The target is an ASCH domain-containing protein, or possibly one domain of it, and the binder is an 89-residue minibinder.

Target sequence: MAIITFSLTRDELLSGQKTVTRRDWKPSHMANWQRWYDEGRHIHDAYDRIPIAGGSKIAEIRLTERPYWEALENMPKDDLQAEGGMADSLEQFYDLVGLPPSHEVAVVRFELVEAEVAVC

Starting binder: QEPLSKKELLQIINNLEKLVKKLPDKKDLQKVFSLLYKRLKKRSKELIEKGEYTDDDFMEEIFDAAEEKGVPAEDVFDEIAKTDWSKLV

Co-folded model of the target and the binder:
Amino acid sequence: MAIITFSLTRDELLSGQKTVTRRDWKPSHMANWQRWYDEGRHIHDAYDRIPIAGGSKIAEIRLTERPYWEALENMPKDDLQAEGGMADSLEQFYDLVGLPPSHEVAVVRFELVEAEVAVC
Amino acid sequence: QEPLSKKELLQIINNLEKLVKKLPDKKDLQKVFSLLYKRLKKRSKELIEKGEYTDDDFMEEIFDAAEEKGVPAEDVFDEIAKTDWSKLV
């Protein structure tokens, strides 16, 4: 299983609202996630922080499609809510992530399989 | 992504050292964690002062170290996930 962290959208992950995350990954990072998907490894552990830094497993997620590259400007508006609702517009989202609209990011789509902690 | 704090970064370095001592010296997996420990310890002051080092930055270094030592990245992540960091001595 791989490790993925949700330090800022923990509650939205645990409620099931968050079904997509955008990450500024290097190509080798993406290649491994794509290879795992292609090999049928679709379930991964979600943490609030990396465990070696004291983080805890908070959920299991299942990838719903192969991770892919997408320029931020091509992000569907519906993804604003699916990312966790931290931004009300695409322009706010670009400012939040600190990347220009032309920047390609990794898009990871998933569904919550099991929550390890109760939402408070 | 939220940057790792000074406390968190020092905790990673300390936990890497403990894990390296626990793992067998001649296993390729031990060599990956030893490389991570050496690299992160060397840069620790700089990373703490900048305050911009994130979980993903550490994960990128895992992918790099695993590739350099010819170890599948999933094996490194599996070892991290199975380790009870609170019980290392």

The target's site includes a hydrophobic loop stretch (I50, P51, I52, A53) beside R49, the strand residues I3 and T5, and a region running from loop residues W25 and K26 to helical H29, R35 and W36. All structures and binding effects here are computed rather than measured, and may be mistaken. Each candidate is made from, and compared with, the best design so far, called the incumbent. Residues belong to the binder unless marked as the target's.

## Candidate 1

Q30, in helix 2, has no steady contact with the target. Which direction does binding move with Q30→N?

Result: Predicted binding stays about flat. The shorter amide also makes no lasting contact, which probably explains the indifference.

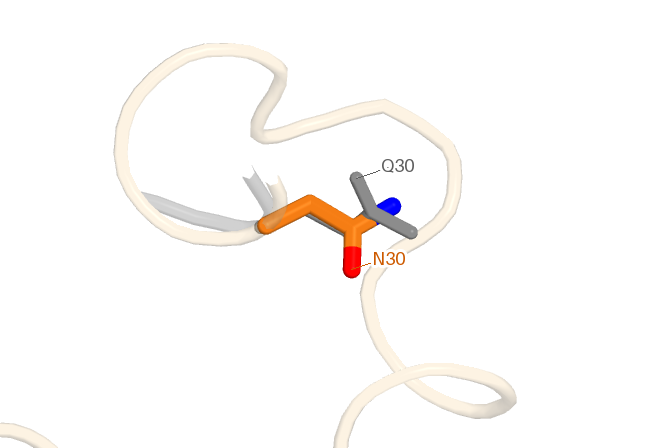
Q30→N, with no target residue near enough to draw; close-ups show the old side chain in gray, the new in orange and target residues in blue. Only one of the repeated predictions is pictured each time, with dashes for its possible hydrogen bonds; a bond that most other predictions lack is treated as absent in the text.

## Candidate 2

Loop residue E2 packs against target L8 and makes a backbone hydrogen bond to target R49, while loop residue W85 rests on target P51 and I52. Does E2→M/W85→Y tighten or loosen the modelled complex?

Result: It tightens the modelled complex, and this candidate becomes the incumbent. M2 keeps the old contacts, adds packing on target R49 and forms a backbone hydrogen bond to target S7. Y85 covers the same residues as tryptophan. Methionine may suit the greasy target L8 better than a charged group does, but neither substitution is tested alone.

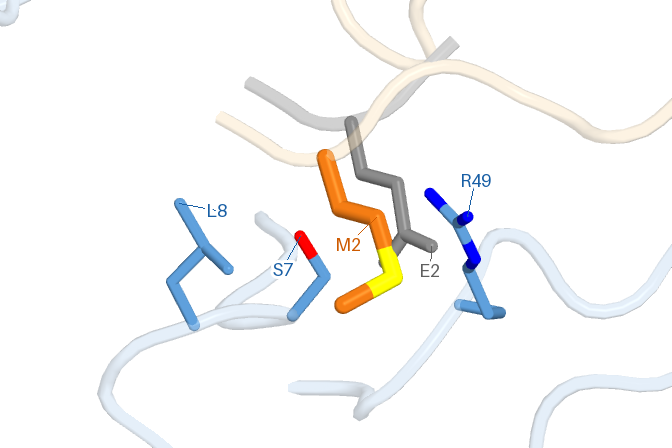
E2→M beside target S7, L8 and R49.

## Candidate 3

Q11, in helix 1, lies against target A53, and Y85 against target P51 and I52. Does Q11→F/Y85→M damage the interface?

Result: Yes, predicted binding suffers. F11 extends to target G54, while M85 holds target I52 but loses P51. Aromatic rings stack well on proline, so that loss may matter, though the phenylalanine could also be responsible.

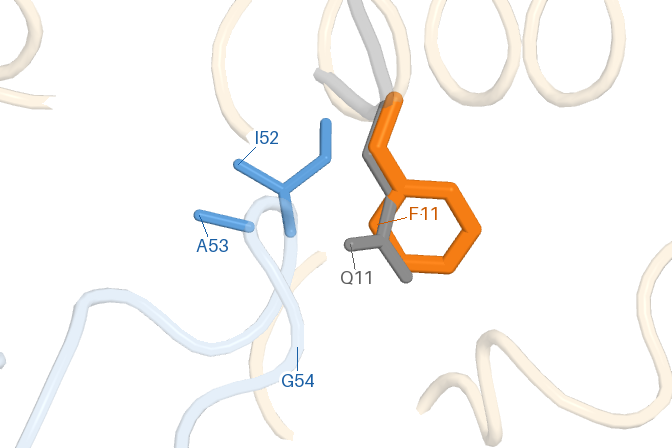
Q11→F near target I52, A53 and G54.

## Candidate 4

E60, in helix 3, packs on target W25, K26 and H29, hydrogen bonding to H29 and the K26 backbone. Y85 covers target P51 and I52. Is the E60→S/Y85→R version a better binder than the incumbent?

Result: No, they are predicted to be on par. Serine preserves the hydrogen bonds with less packing, and R85 finds no stable partner. Elsewhere, D56 gains target W25 and F63 gains target S28, while F77 loses target W36. The gains may offset the losses.

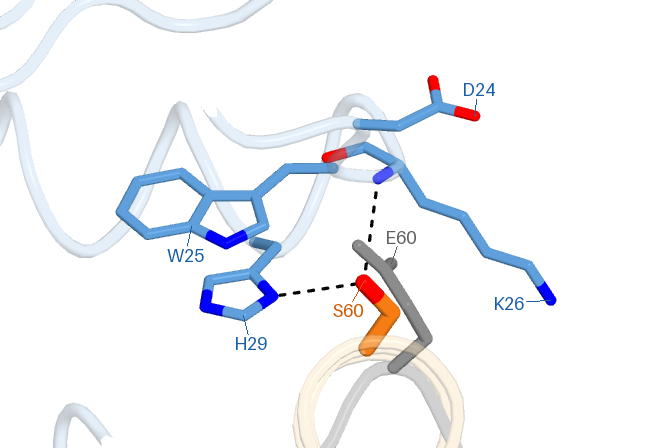
E60→S with target D24, W25, K26 and H29.

## Candidate 5

Loop residue L4 only grazes target R49 and A53, and Q11 packs on that same alanine. What consequence does L4→F/Q11→M have for binding?

Result: Essentially none is predicted. F4 settles against target R49, I50 and A53, and M11 keeps the alanine contact. M59 gains target T5 as D55 loses its packing on target I50. The extra contact brings no evident benefit.

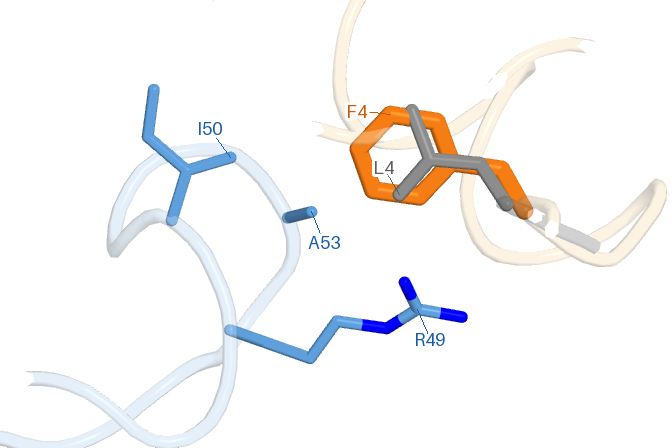
L4→F beside target R49, I50 and A53.

## Candidate 6

L4 sits loosely by target R49 and A53, while I12, in helix 1, packs on target I52 and A53. Which way does binding move with L4→V/I12→F?

Result: Downward, in the prediction. V4 only brushes target R49, F12 adds target I50, and P3 loses its backbone hydrogen bond to target R49. The larger ring or the shorter valine may displace the binder's N-terminal loop.

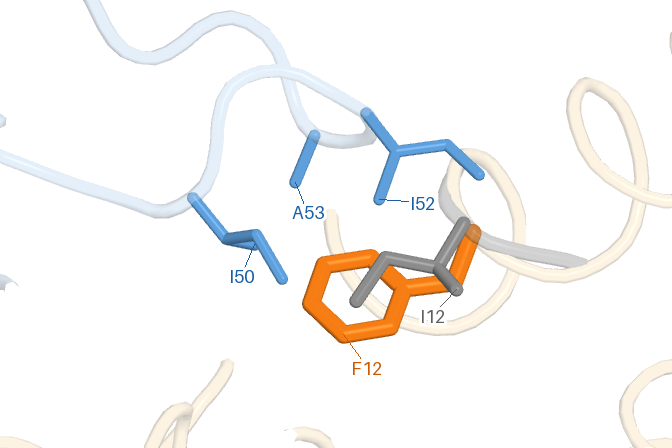
I12→F against target I50, I52 and A53.

## Candidate 7

E60 lies along target W25, K26 and H29, hydrogen bonding to the latter two. In the model, does E60→Q tighten or loosen the complex?

Result: Neither; modelled binding is about the same. Glutamine keeps those hydrogen bonds and adds one to target S28, but packs only on target K26. As with serine, hydrogen bonding seems to matter more here than negative charge.

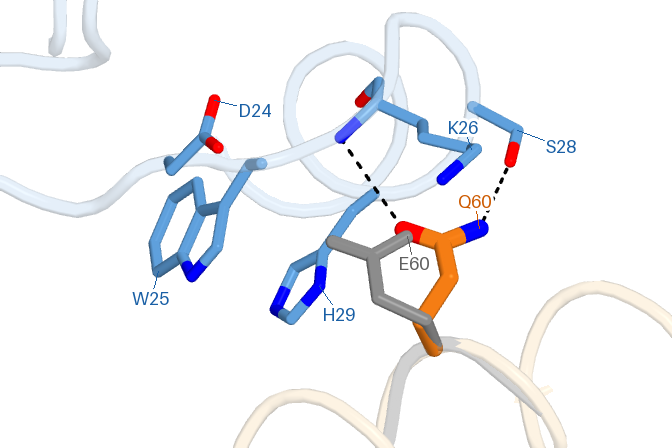
E60→Q among target D24, W25, K26, S28 and H29.

## Candidate 8

I80, in helix 4, packs against target I3. Does I80→G harm the interface?

Result: Yes, binding is expected to suffer. G80 barely reaches target P51, and E60 loses its hydrogen bond to target H29, although I12 gains target I50 and D56 gains target W25. Glycine removes a hydrophobic side chain and tends to destabilize helices, and either effect could explain the decline.

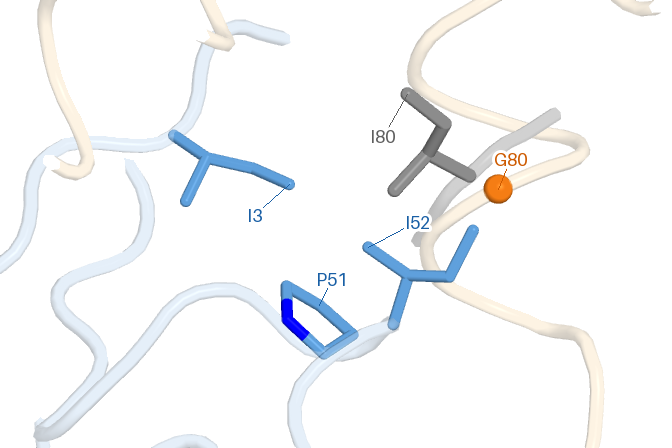
I80→G near target I3, P51 and I52.

## Candidate 9

L4 makes only glancing contact with target R49 and A53. Does L4→W give a better binder than the incumbent?

Result: No, it is predicted to be a poorer one. W4 packs on target I50, but Q11 loses target A53. New packing of D55 on target R49 and a salt bridge from E74 to target R41 do not compensate. Tryptophan may be too bulky where phenylalanine seems to fit.

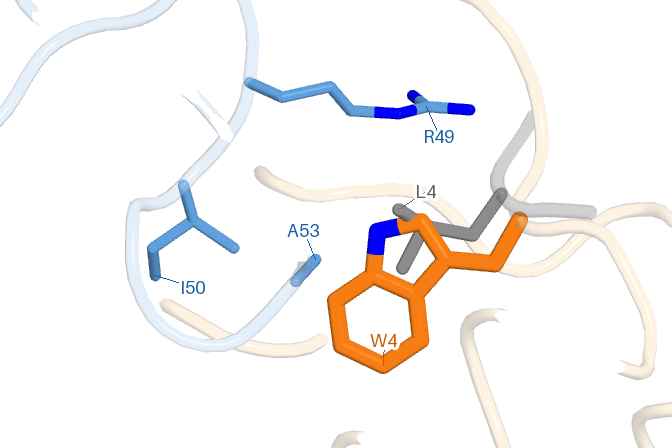
L4→W beside target R49, I50 and A53.

## Candidate 10

L4 skims target R49 and A53, and E67, in helix 3, skims target S28. What does L4→W/E67→M do to binding?

Result: Predicted binding weakens. Both new side chains touch the target only lightly, M59 gains target T5, and Q11 again loses target A53. Since L4→W alone also fares worse, tryptophan is the likelier cause.

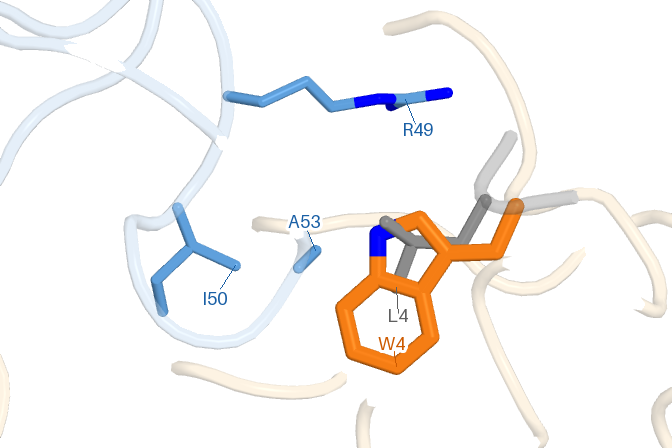
L4→W, here accompanied by E67→M, near target R49, I50 and A53.

## Candidate 11

Y85 rests on target P51 and I52. In which direction does Y85→L move binding?

Result: Predicted binding moves downward. Leucine makes no steady contact, suggesting that an aromatic ring reaches this patch better. Lost contact may not be the whole explanation, because R85 also lets go, yet holds level when paired with S60.

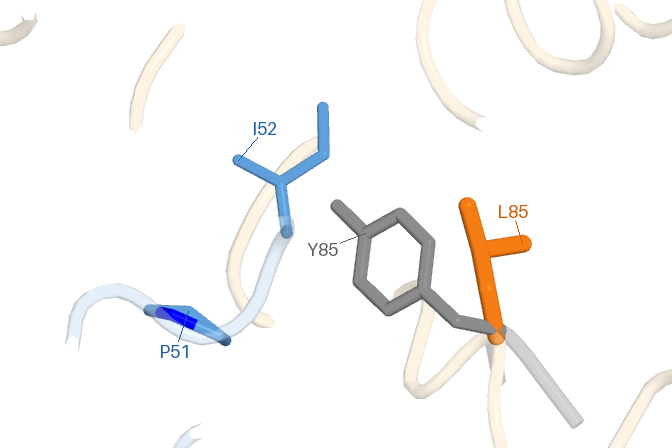
Y85→L by target P51 and I52.

## Candidate 12

F63, in helix 3, packs on target H29, N32 and W36. Does F63→I tighten or loosen the computed complex?

Result: It tightens the computed complex, and this candidate is the new incumbent. I63 lies on target S28 and H29, giving up N32 and W36. D56 now packs on target W25, and I80 on target I52. The smaller side chain may let the binder seat better, though the contacts alone do not settle this.

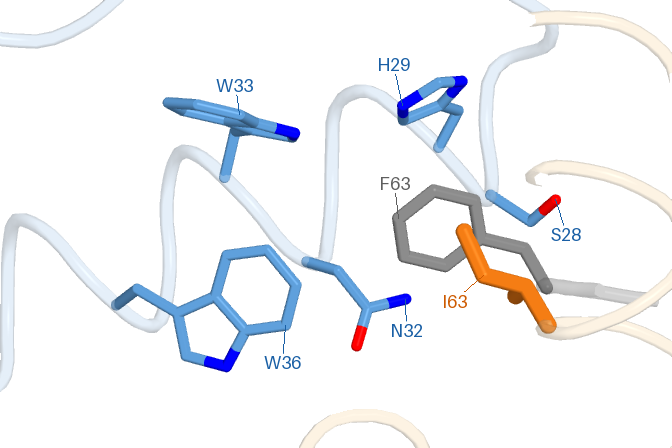
F63→I with target S28, H29, N32, W33 and W36.

## Candidate 13

Loop residue P3 makes a backbone hydrogen bond to target R49, and D78, in helix 4, hydrogen bonds to the backbone of target M1. Does P3→Q/D78→F damage the interface?

Result: No, predicted binding holds. Q3 retains the backbone bond, which needs no particular side chain, while F78 only grazes target M1. M2 loses its backbone bonds, and D55 its bond to the target I50 backbone. A new salt bridge from D64 to target K26 may help balance this.

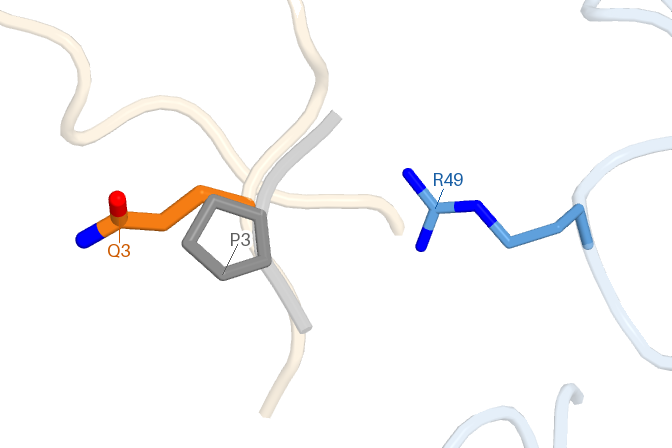
P3→Q beside target R49.

## Candidate 14

D55, in helix 3, forms a salt bridge with target R49, and both packs on and hydrogen bonds to target T5 and I50. E74, in helix 4, pairs with target R35, and packs on and hydrogen bonds to target W36. Is the D55→Y/E74→L version a better binder?

Result: No, the prediction makes it poorer. Y55 packs on target T5, R49 and I50, and L74 on target A2, W36 and R41, but their polar bonds vanish, as do the backbone bonds of M2 and P3. The target's arginines probably favor acidic partners, though the two substitutions cannot be judged separately.

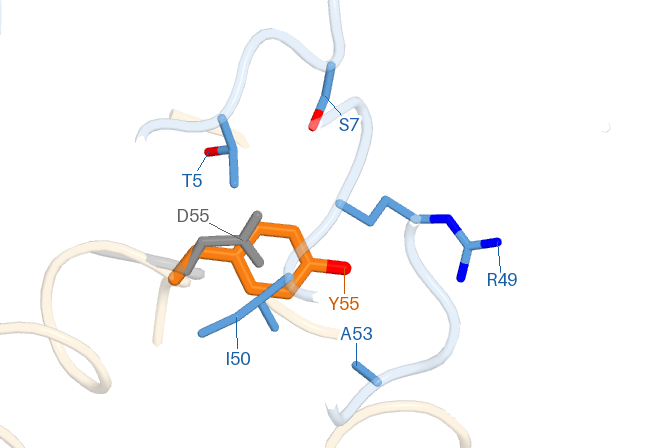
D55→Y among target T5, S7, R49, I50 and A53.

## Candidate 15

Q11 sits against target A53. What effect does Q11→M have on binding?

Result: Predicted binding is essentially unchanged. Methionine packs on the same alanine, so the glutamine's amide appears dispensable.

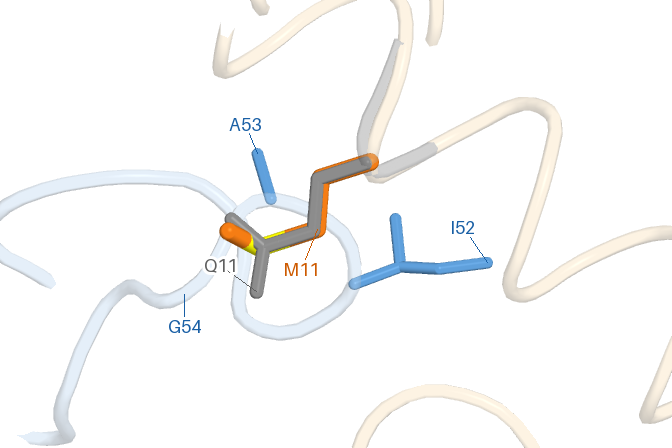
Q11→M near target I52, A53 and G54.

## Candidate 16

Q11 touches target A53, and F58, in helix 3, packs on target I50 and I52. Where does binding go with Q11→I/F58→M?

Result: Nowhere; it stays about level in the model. I11 keeps target A53, while M58 holds only target I50. M59 loses target I50 and I80 loses target I52. The contacts do not explain why this thinner packing is tolerated.

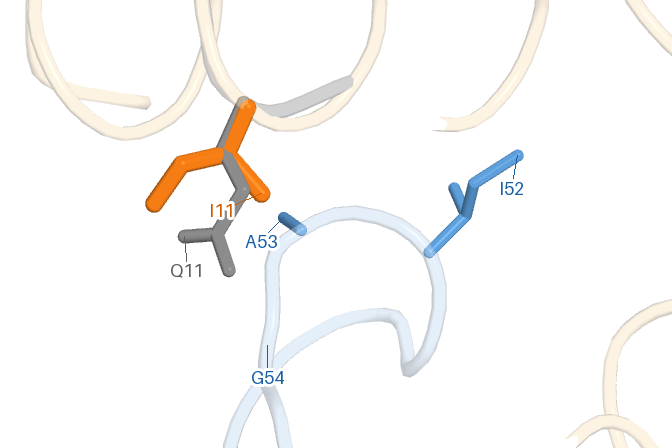
Q11→I near target I52, A53 and G54.

## What the target wants

The best design is candidate 12, carrying E2→M/F63→I/W85→Y. It is predicted to bind better than the start, with a confidently modelled interface.

Final binder: QMPLSKKELLQIINNLEKLVKKLPDKKDLQKVFSLLYKRLKKRSKELIEKGEYTDDDFMEEIIDAAEEKGVPAEDVFDEIAKTDYSKLV

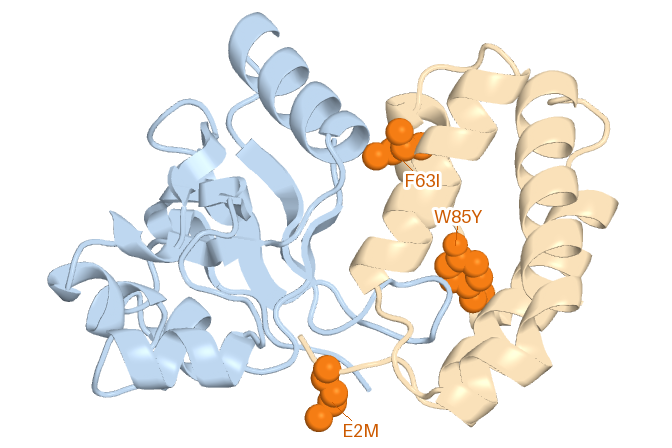
The final complex, with the target pale blue, the binder pale orange and side chains that differ from the start as orange spheres.

The predictions favor hydrophobic cover for target I3 and the target's I50 to A53 loop, supplied by I12, L16, F58, M59, F77, I80 and an aromatic residue at 85. They prefer isoleucine to phenylalanine at 63, and favor methionine at 2 together with tyrosine at 85.

Around this core, the favored design places acids E8 and D55 by target R49, D56 by target R23 and E74 by target R35, with backbone hydrogen bonds from positions 2 and 3 to target R49. Position 60 appears to need hydrogen bonding rather than charge, and position 11 accepts glutamine, methionine or, alongside M58, isoleucine.

The predictions argue against tryptophan at 4, glycine at 80 and leucine at 85. They also disfavor the pairs Q11→F/Y85→M, L4→V/I12→F and D55→Y/E74→L, the last of which trades salt bridges for packing.